Side-chain swaps in a nanobody against FlgN

The starting design was a 124-residue nanobody that could not be placed with confidence on its target, the flagellar biosynthesis protein FlgN from Pseudomonadaceae. All structures and binding effects described here were computed, not measured.

Target sequence: MHSTTLLELFSDDIRTAEQLLELIESEFQALTERDLTQLQEILGKKQPLLALLDQHAKARSQILTNLNLGTSREGLKALADTVPEGQQLLEQGDQLNALLEQCRTGNERNGRLIRTSQKSTSAMLNLLHGSDTPNLYDKRGSTLRVSQQRPLDQA

Starting nanobody: DVQLVESGGGLVQPGGSLRLSCAASGFTFSDYSMGWFRQAPGKEREFIGAILKLSGISYYAVSEKGRFTISRDNSKNTLYLQMNSLRPEDTAVYYCAAQKGPGSRFRAENVDYWGQGTLVTVSS

Predicted structure:
Amino acid sequence: MHSTTLLELFSDDIRTAEQLLELIESEFQALTERDLTQLQEILGKKQPLLALLDQHAKARSQILTNLNLGTSREGLKALADTVPEGQQLLEQGDQLNALLEQCRTGNERNGRLIRTSQKSTSAMLNLLHGSDTPNLYDKRGSTLRVSQQRPLDQA
Amino acid sequence: DVQLVESGGGLVQPGGSLRLSCAASGFTFSDYSMGWFRQAPGKEREFIGAILKLSGISYYAVSEKGRFTISRDNSKNTLYLQMNSLRPEDTAVYYCAAQKGPGSRFRAENVDYWGQGTLVTVSS
Repeated sequence: MHSTTLLELFSDDIRTAEQLLELIESEFQALTERDLTQLQEILGKKQPLLALLDQHAKARSQILTNLNLGTSREGLKALADTVPEGQQLLEQGDQLNALLEQCRTGNERNGRLIRTSQKSTSAMLNLLHGSDTPNLYDKRGSTLRVSQQRPLDQA
Repeated sequence: DVQLVESGGGLVQPGGSLRLSCAASGFTFSDYSMGWFRQAPGKEREFIGAILKLSGISYYAVSEKGRFTISRDNSKNTLYLQMNSLRPEDTAVYYCAAQKGPGSRFRAENVDYWGQGTLVTVSS
């Protein structure tokens, strides 16, 4: 039951993170082309994905906490050792973490591009202020923050 | 076996319209970003545009200036290219392309599967 719920959350979030990564890469292209209309479309598509990832990260953490386990990979492994789906749980968790790391790297690149642009006016600032990506695990350094960097307050 | 089969090419007068189709089989269509390239005689293969697998965002080479529209129907495993306001310089072989790899940039060297091409001739 708990392992099945975790597998569903991981599977959903792997697909969500893949879509987010695609949007982050499209954002890079739109930034280099200065296509503000496409940037607005990308932001609109990113926001619900970020909200869903955050919601599911909290749900996964709550499941592990309710089982008296840590919310890190070690806690997930402790559960995985007790269920037949354990190998799949660890593989999906690692896959999701790798995708979220790619999202963070891409978002940091996009933030740097915005900060170095002489045309990073209030329009671009407004488009990018709302981006966040939740962590797969707790905040103890197993992942990098993707969207909490302030790409435009850099002067 | 993977197949991408283009259709809808032919002779059209300048100013006319043409809709190309690319029927895909042998792979999970929805797992791939899809794109169109063309190659005019004596020229290198040229990117026209792509539609991304997950976000559904489409983008185009700057030279197309809004004359072309790419769409896809995952339920029919089919990619489309609507071409309007055709000009003689649009005469080329048009190729369907599929790319699974990460990232949004569609580059000829990263394409996993190519179609055989369909000829479009724009002439009076």

Each round swapped residues in the template, meaning the best design so far. Numbering runs sequentially along each chain and follows no antibody scheme.

Round 1 made Leu54Gln + Arg105Tyr, in the binding loops CDR2 and CDR3 respectively, where neither old residue had dependable contacts. The predicted effect was unfavorable for binding. The variant also lacked a reliable pose, leaving the loss unexplained, and the starting design remained the template.

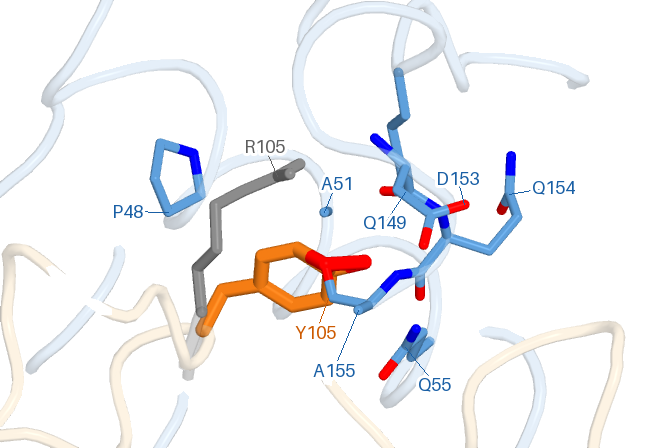
Arg105Tyr, with the old binder laid onto the new pose, shows the old side chain in gray, the new in orange and target residues, including Pro48, Gln55 and Asp153, in blue. In every panel, a dashed line is a polar contact in that particular model; the text counts only contacts that most of the models share.

Round 2 made Tyr59Thr in CDR2, where the tyrosine had no assignable partner. Modelled binding improved, and the variant became the template. The nanobody now had a defined pose, with Thr59 just reaching target Gln38. The smaller side chain may have let the loop settle where a bulky ring could not.

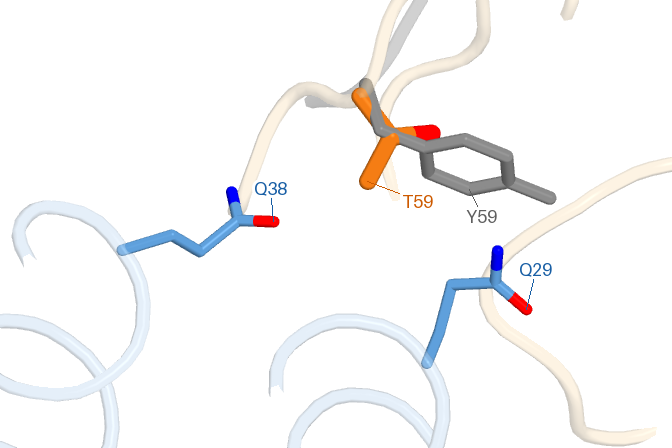
Tyr59Thr is shown with target Gln29 and Gln38.

Round 3 made Ser33Arg in CDR1, replacing a serine that grazed target Glu22. The binder was predicted to suffer a large loss in affinity relative to the template, and its placement became uncertain. Although arginine complements glutamate in charge, there may have been no room for so long a side chain.

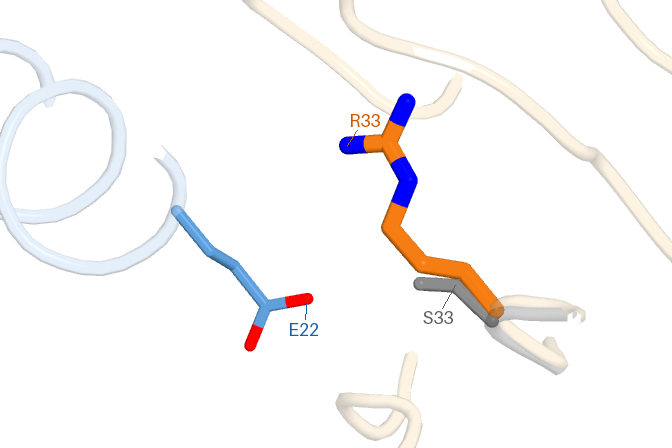
Ser33Arg, laid onto the earlier design's pose, is shown with target Glu22.

Round 4 made Leu52Asn + Ile57Leu in CDR2. Leu52 had rested against target Glu22, and Ile57 against target Ile42 and Lys45. Once the swaps were introduced, the computed interaction weakened sharply, and no dependable pose remained. A shorter, polar residue at 52 could have cost nonpolar packing, but this round did not separate the two changes.

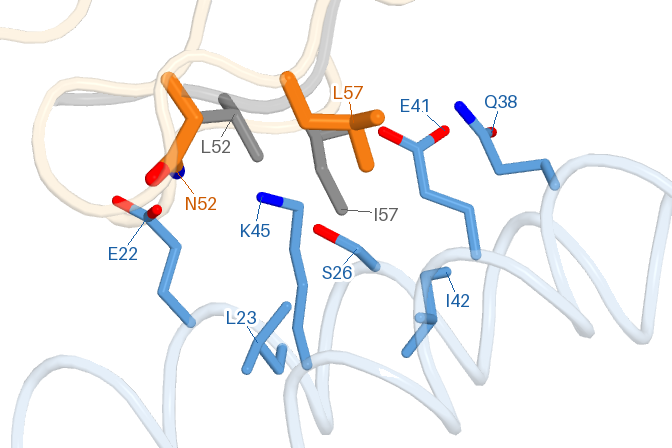
Leu52Asn + Ile57Leu, laid onto the earlier design's pose, is shown with target residues including Glu22, Ile42 and Lys45.

Round 5 made Leu54Asn + Ser55Asn in CDR2. Leu54 had lain against target Glu18, Gln19 and Glu22, with a backbone hydrogen bond to Glu22. Ser55 had touched target Leu23 and formed both backbone and side-chain hydrogen bonds to Glu22. Predicted binding worsened greatly, and the binder could no longer be placed reliably. Disturbing the bonds around that glutamate was a plausible cause.

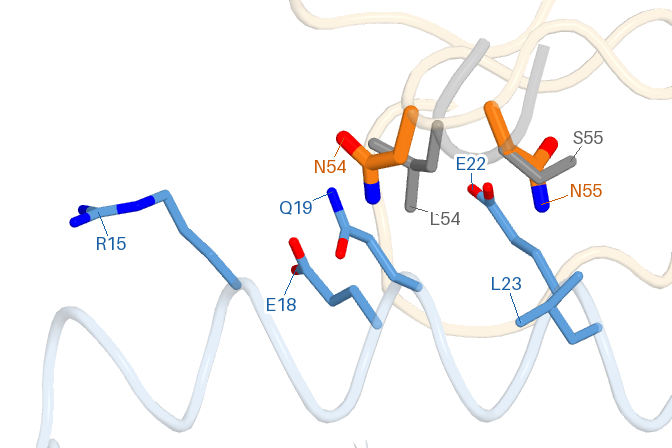
Leu54Asn + Ser55Asn is shown with target Arg15, Glu18, Gln19, Glu22 and Leu23.

Round 6 made Ile57Asp, changing the residue that leaned on target Ile42 and Lys45. The variant was expected to bind far more weakly than the template and had no settled pose. Aspartate can pair with lysine, but here it probably put a charge against a greasy patch formed by Ile42 and the hydrocarbon stem of Lys45.

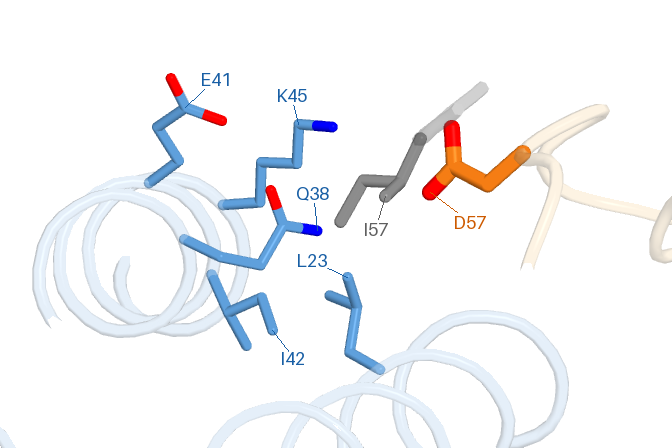
Ile57Asp is shown with target Leu23, Gln38, Glu41, Ile42 and Lys45.

Round 7 made Leu54Asn alone, replacing the leucine beside target Glu18, Gln19 and Glu22. The computed effect was about neutral for binding, and the template stayed. Asn54 kept the leucine's contacts and added a hydrogen bond to Glu22. Elsewhere, binder Ser55 packed against Glu22, while binder Val62 and Lys65 reached target Glu33, the lysine through a salt bridge. These additions brought no clear benefit, perhaps because exposed polar groups are already well served by water. The tolerance for Asn54 pointed to Ser55Asn, alone or in combination, as the damaging swap in round 5.

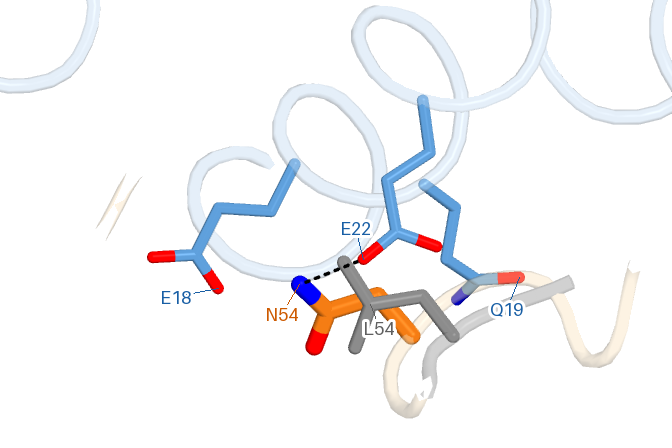
Leu54Asn is shown with target Glu18, Gln19 and Glu22.

Round 8 made Leu52Gln + Gly103Arg. Leu52 had contacted target Glu22, and Gly103 in CDR3 had only brushed target Glu25. Modelled binding deteriorated severely, leaving no trustworthy pose. Either added polarity at 52 or a bulky residue in place of a flexible glycine could have been responsible.

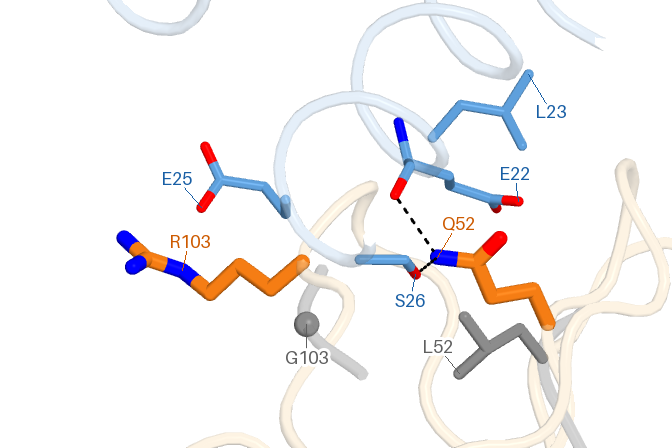
Leu52Gln + Gly103Arg is shown with target Glu22, Leu23, Glu25 and Ser26.

Round 9 made Leu54Tyr + Ser104Ala. Leu54 had covered target Glu18, Gln19 and Glu22, while Ser104 in CDR3 had skimmed target Glu25, Ser26 and Gln29. After these swaps, the binder showed a large loss in predicted affinity, and its position was unresolved. The ring may have crowded the target helix, or alanine may have suited CDR3 poorly.

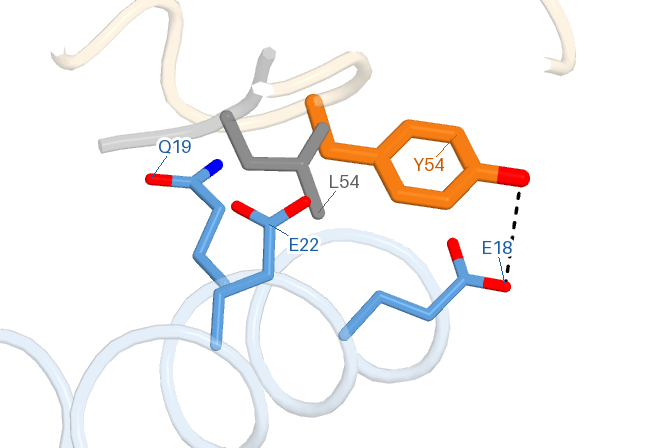
Leu54Tyr is shown with target Glu18, Gln19 and Glu22.

Round 10 made Ile57Leu + Arg105Tyr. Ile57 had sat against target Ile42 and Lys45, and Arg105 had formed a salt bridge with target Glu33. With both swaps in place, the modelled interaction strengthened greatly, and the variant became the template. Leu57 kept the old contacts and extended to target Leu23, Gln38 and Glu41. Tyr105 gave up the salt bridge but packed against target Gln29 and Glu33, with a backbone hydrogen bond to Gln29. Binder Ser104 also gained backbone and side-chain hydrogen bonds to Gln29.

Leucine branches farther from the backbone than isoleucine and may have fitted the patch better, while tyrosine may have helped seat CDR3. Neither could be credited alone. Each had appeared in an earlier losing pair, a reminder that a combined result does not judge its individual swaps.

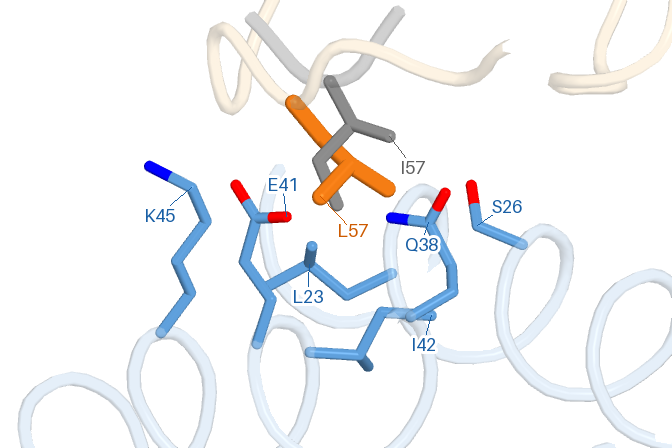
Ile57Leu is shown with target Leu23, Ser26, Gln38, Glu41, Ile42 and Lys45.

Round 11 made Leu52Phe + Tyr105Asn, where Leu52 had met target Glu22 and Tyr105 had met target Gln29 and Glu33. Predicted binding worsened greatly, and the pose shifted. Phe52 lay against target Glu22 and Glu25, but Asn105 scarcely reached Glu25. Binder Leu57 lost target Glu41 and Lys45, and binder Ser104 lost its backbone bond to Gln29. A new backbone bond from binder Tyr60 to Gln29 and packing of binder Pro102 against target Glu18 did not compensate. Removing the tyrosine ring may have unseated CDR3, although Phe52 could have contributed.

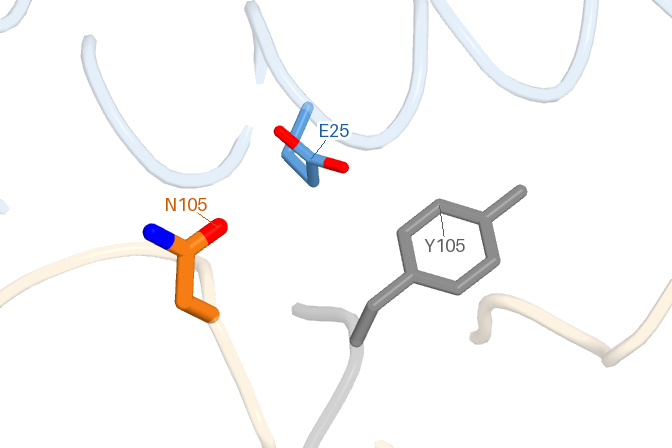
Tyr105Asn, with the old binder laid onto the new pose, is shown with target Glu25.

Round 12 made Leu52Phe + Ser104Gly. Leu52 had pressed on target Glu22, and Ser104 had hydrogen-bonded to target Gln29. The variant was expected to bind more strongly than the template and replaced it. Phe52 stayed against Glu22, and Gly104 made a backbone hydrogen bond to target Ser26. Binder Arg107 gained a hydrogen bond to Gln29, while binder Tyr105 lost its packing against target Glu33. Glycine's flexibility may have let the backbone approach the helix, though the two swaps were not separated. Phe52 was evidently acceptable here, which cast more suspicion on Tyr105Asn in round 11.

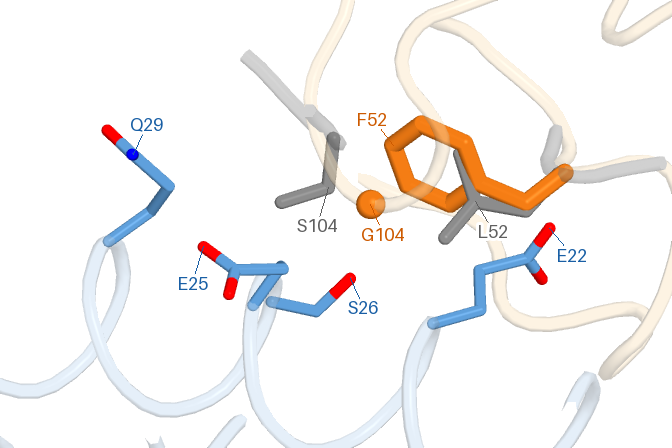
Leu52Phe + Ser104Gly is shown with target Glu22, Glu25, Ser26 and Gln29.

Round 13 made Gly56Arg in CDR2, where the glycine had only glancing contact with target Glu22 and Lys45. The predicted effect was roughly neutral for binding, so the swap was not kept. Arg56 merely grazed Glu22 and formed no salt bridge, probably because its side chain pointed toward solvent.

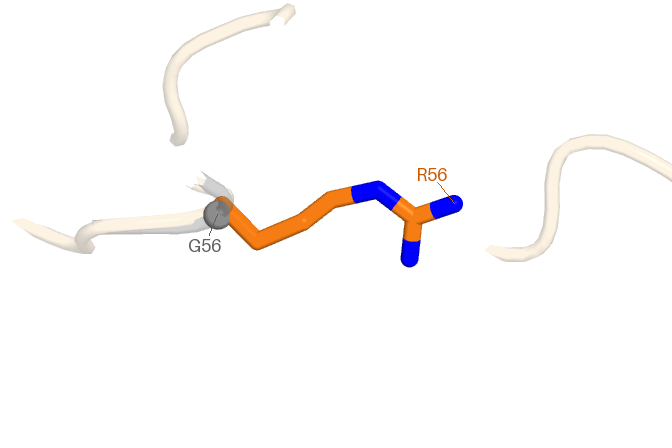
Gly56Arg is shown with no target residue close enough to be drawn.

Round 14 made Thr59Val, replacing a threonine that now hydrogen-bonded to target Gln38. Computed binding remained comparable, and the template was retained. Valine, similar in shape but lacking the hydroxyl, touched Gln38 only lightly. Together with round 2, this suggested that compact size mattered more at 59 than the hydrogen bond.

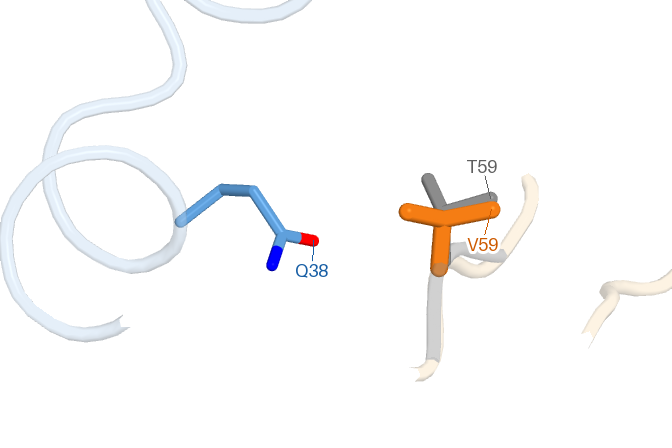
Thr59Val is shown with target Gln38.

Round 15 made Ser58Ile in CDR2, where the serine had a backbone hydrogen bond to target Gln38. Afterward, the binder showed near parity in predicted affinity with the template, which stayed unchanged. Ile58 preserved the bond, presumably because a main-chain contact depends little on the side chain so long as the loop keeps its shape.

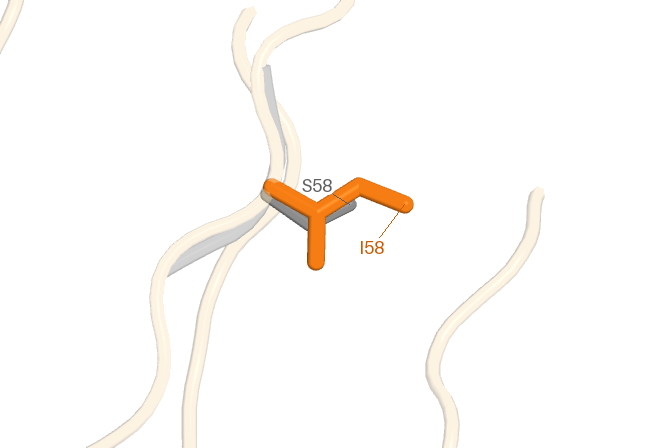
Ser58Ile is shown with no target residue near enough to be drawn.

Round 16 made Phe52Gly, removing the ring that rested on target Glu22. Once glycine was introduced, the modelled interaction weakened drastically, and no reliable placement remained. Deleting the side chain probably left a gap at the interface and may also have loosened CDR2.

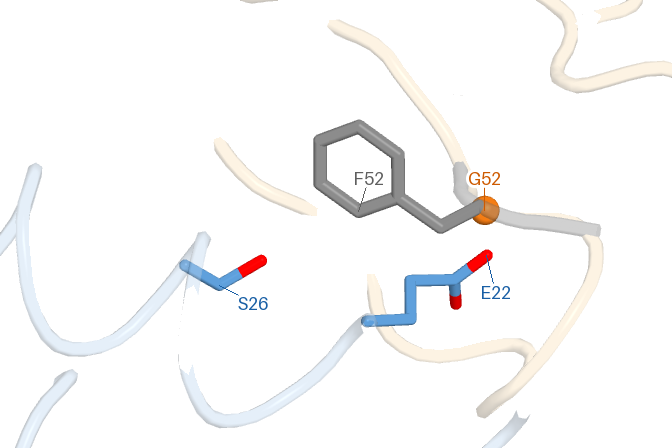
Phe52Gly, laid onto the earlier design's pose, is shown with target Glu22 and Ser26.

Round 17 made Arg107Thr in CDR3, where the arginine had hydrogen-bonded to target Gln29. Predicted binding worsened sharply, and the pose became uncertain. Threonine was probably too short to reach Gln29, though that bond alone may not explain so large a loss.

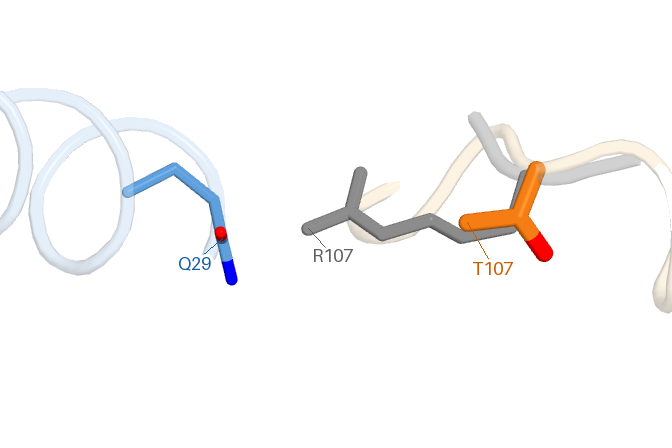
Arg107Thr, laid onto the earlier design's pose, is shown with target Gln29.

The best design overall was the template from round 12, carrying Leu52Phe + Ile57Leu + Tyr59Thr + Ser104Gly + Arg105Tyr. It was predicted to bind far better than the starting design, with a confidently modelled interface.

Final nanobody: DVQLVESGGGLVQPGGSLRLSCAASGFTFSDYSMGWFRQAPGKEREFIGAIFKLSGLSTYAVSEKGRFTISRDNSKNTLYLQMNSLRPEDTAVYYCAAQKGPGGYFRAENVDYWGQGTLVTVSS

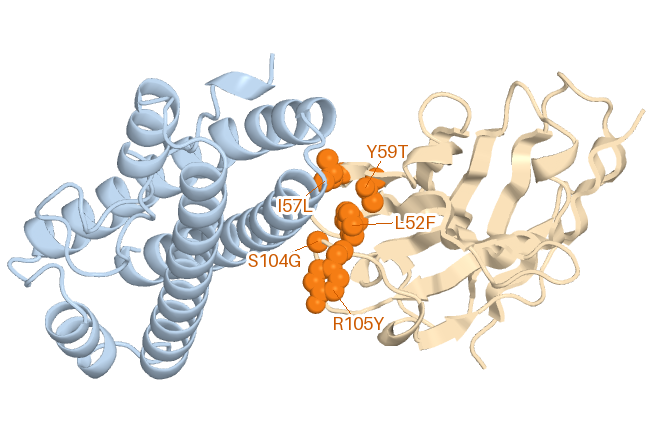
The whole final complex is shown with the target in pale blue, the binder in pale orange and the side chains that differ from the start as orange spheres.

The predictions favored a binder that laid CDR2 and CDR3 across a largely helical, glutamate-rich face of FlgN. Around target Glu22, they favored a substantial hydrophobic residue at binder position 52, phenylalanine in the best design, and a hydrogen-bonding serine at 55, with either leucine or asparagine at 54. The patch formed by target Leu23, Glu41, Ile42 and Lys45 suited an aliphatic residue at 57, with leucine making the broader contact. Target Gln38 was held by the backbone at 58, which accepted serine or isoleucine, beside a compact threonine or valine at 59.

In CDR3, the favored combination was glycine at 104, bonded to target Ser26, with tyrosine at 105 and arginine at 107 engaging target Gln29. Binder Lys65 in the framework added a salt bridge to target Asp35, though its importance was not tested.

The predictions argued against aspartate at 57, glycine at 52, arginine at 33, tyrosine at 59 and threonine at 107. Paired swaps also cast doubt on polar amides at 52, 55 and 105, tyrosine at 54, arginine at 103 and alanine at 104. Despite the acidic surface, no variant with an added arginine improved modelled binding, and close packing and well-placed hydrogen bonds appeared to count for more than extra positive charge.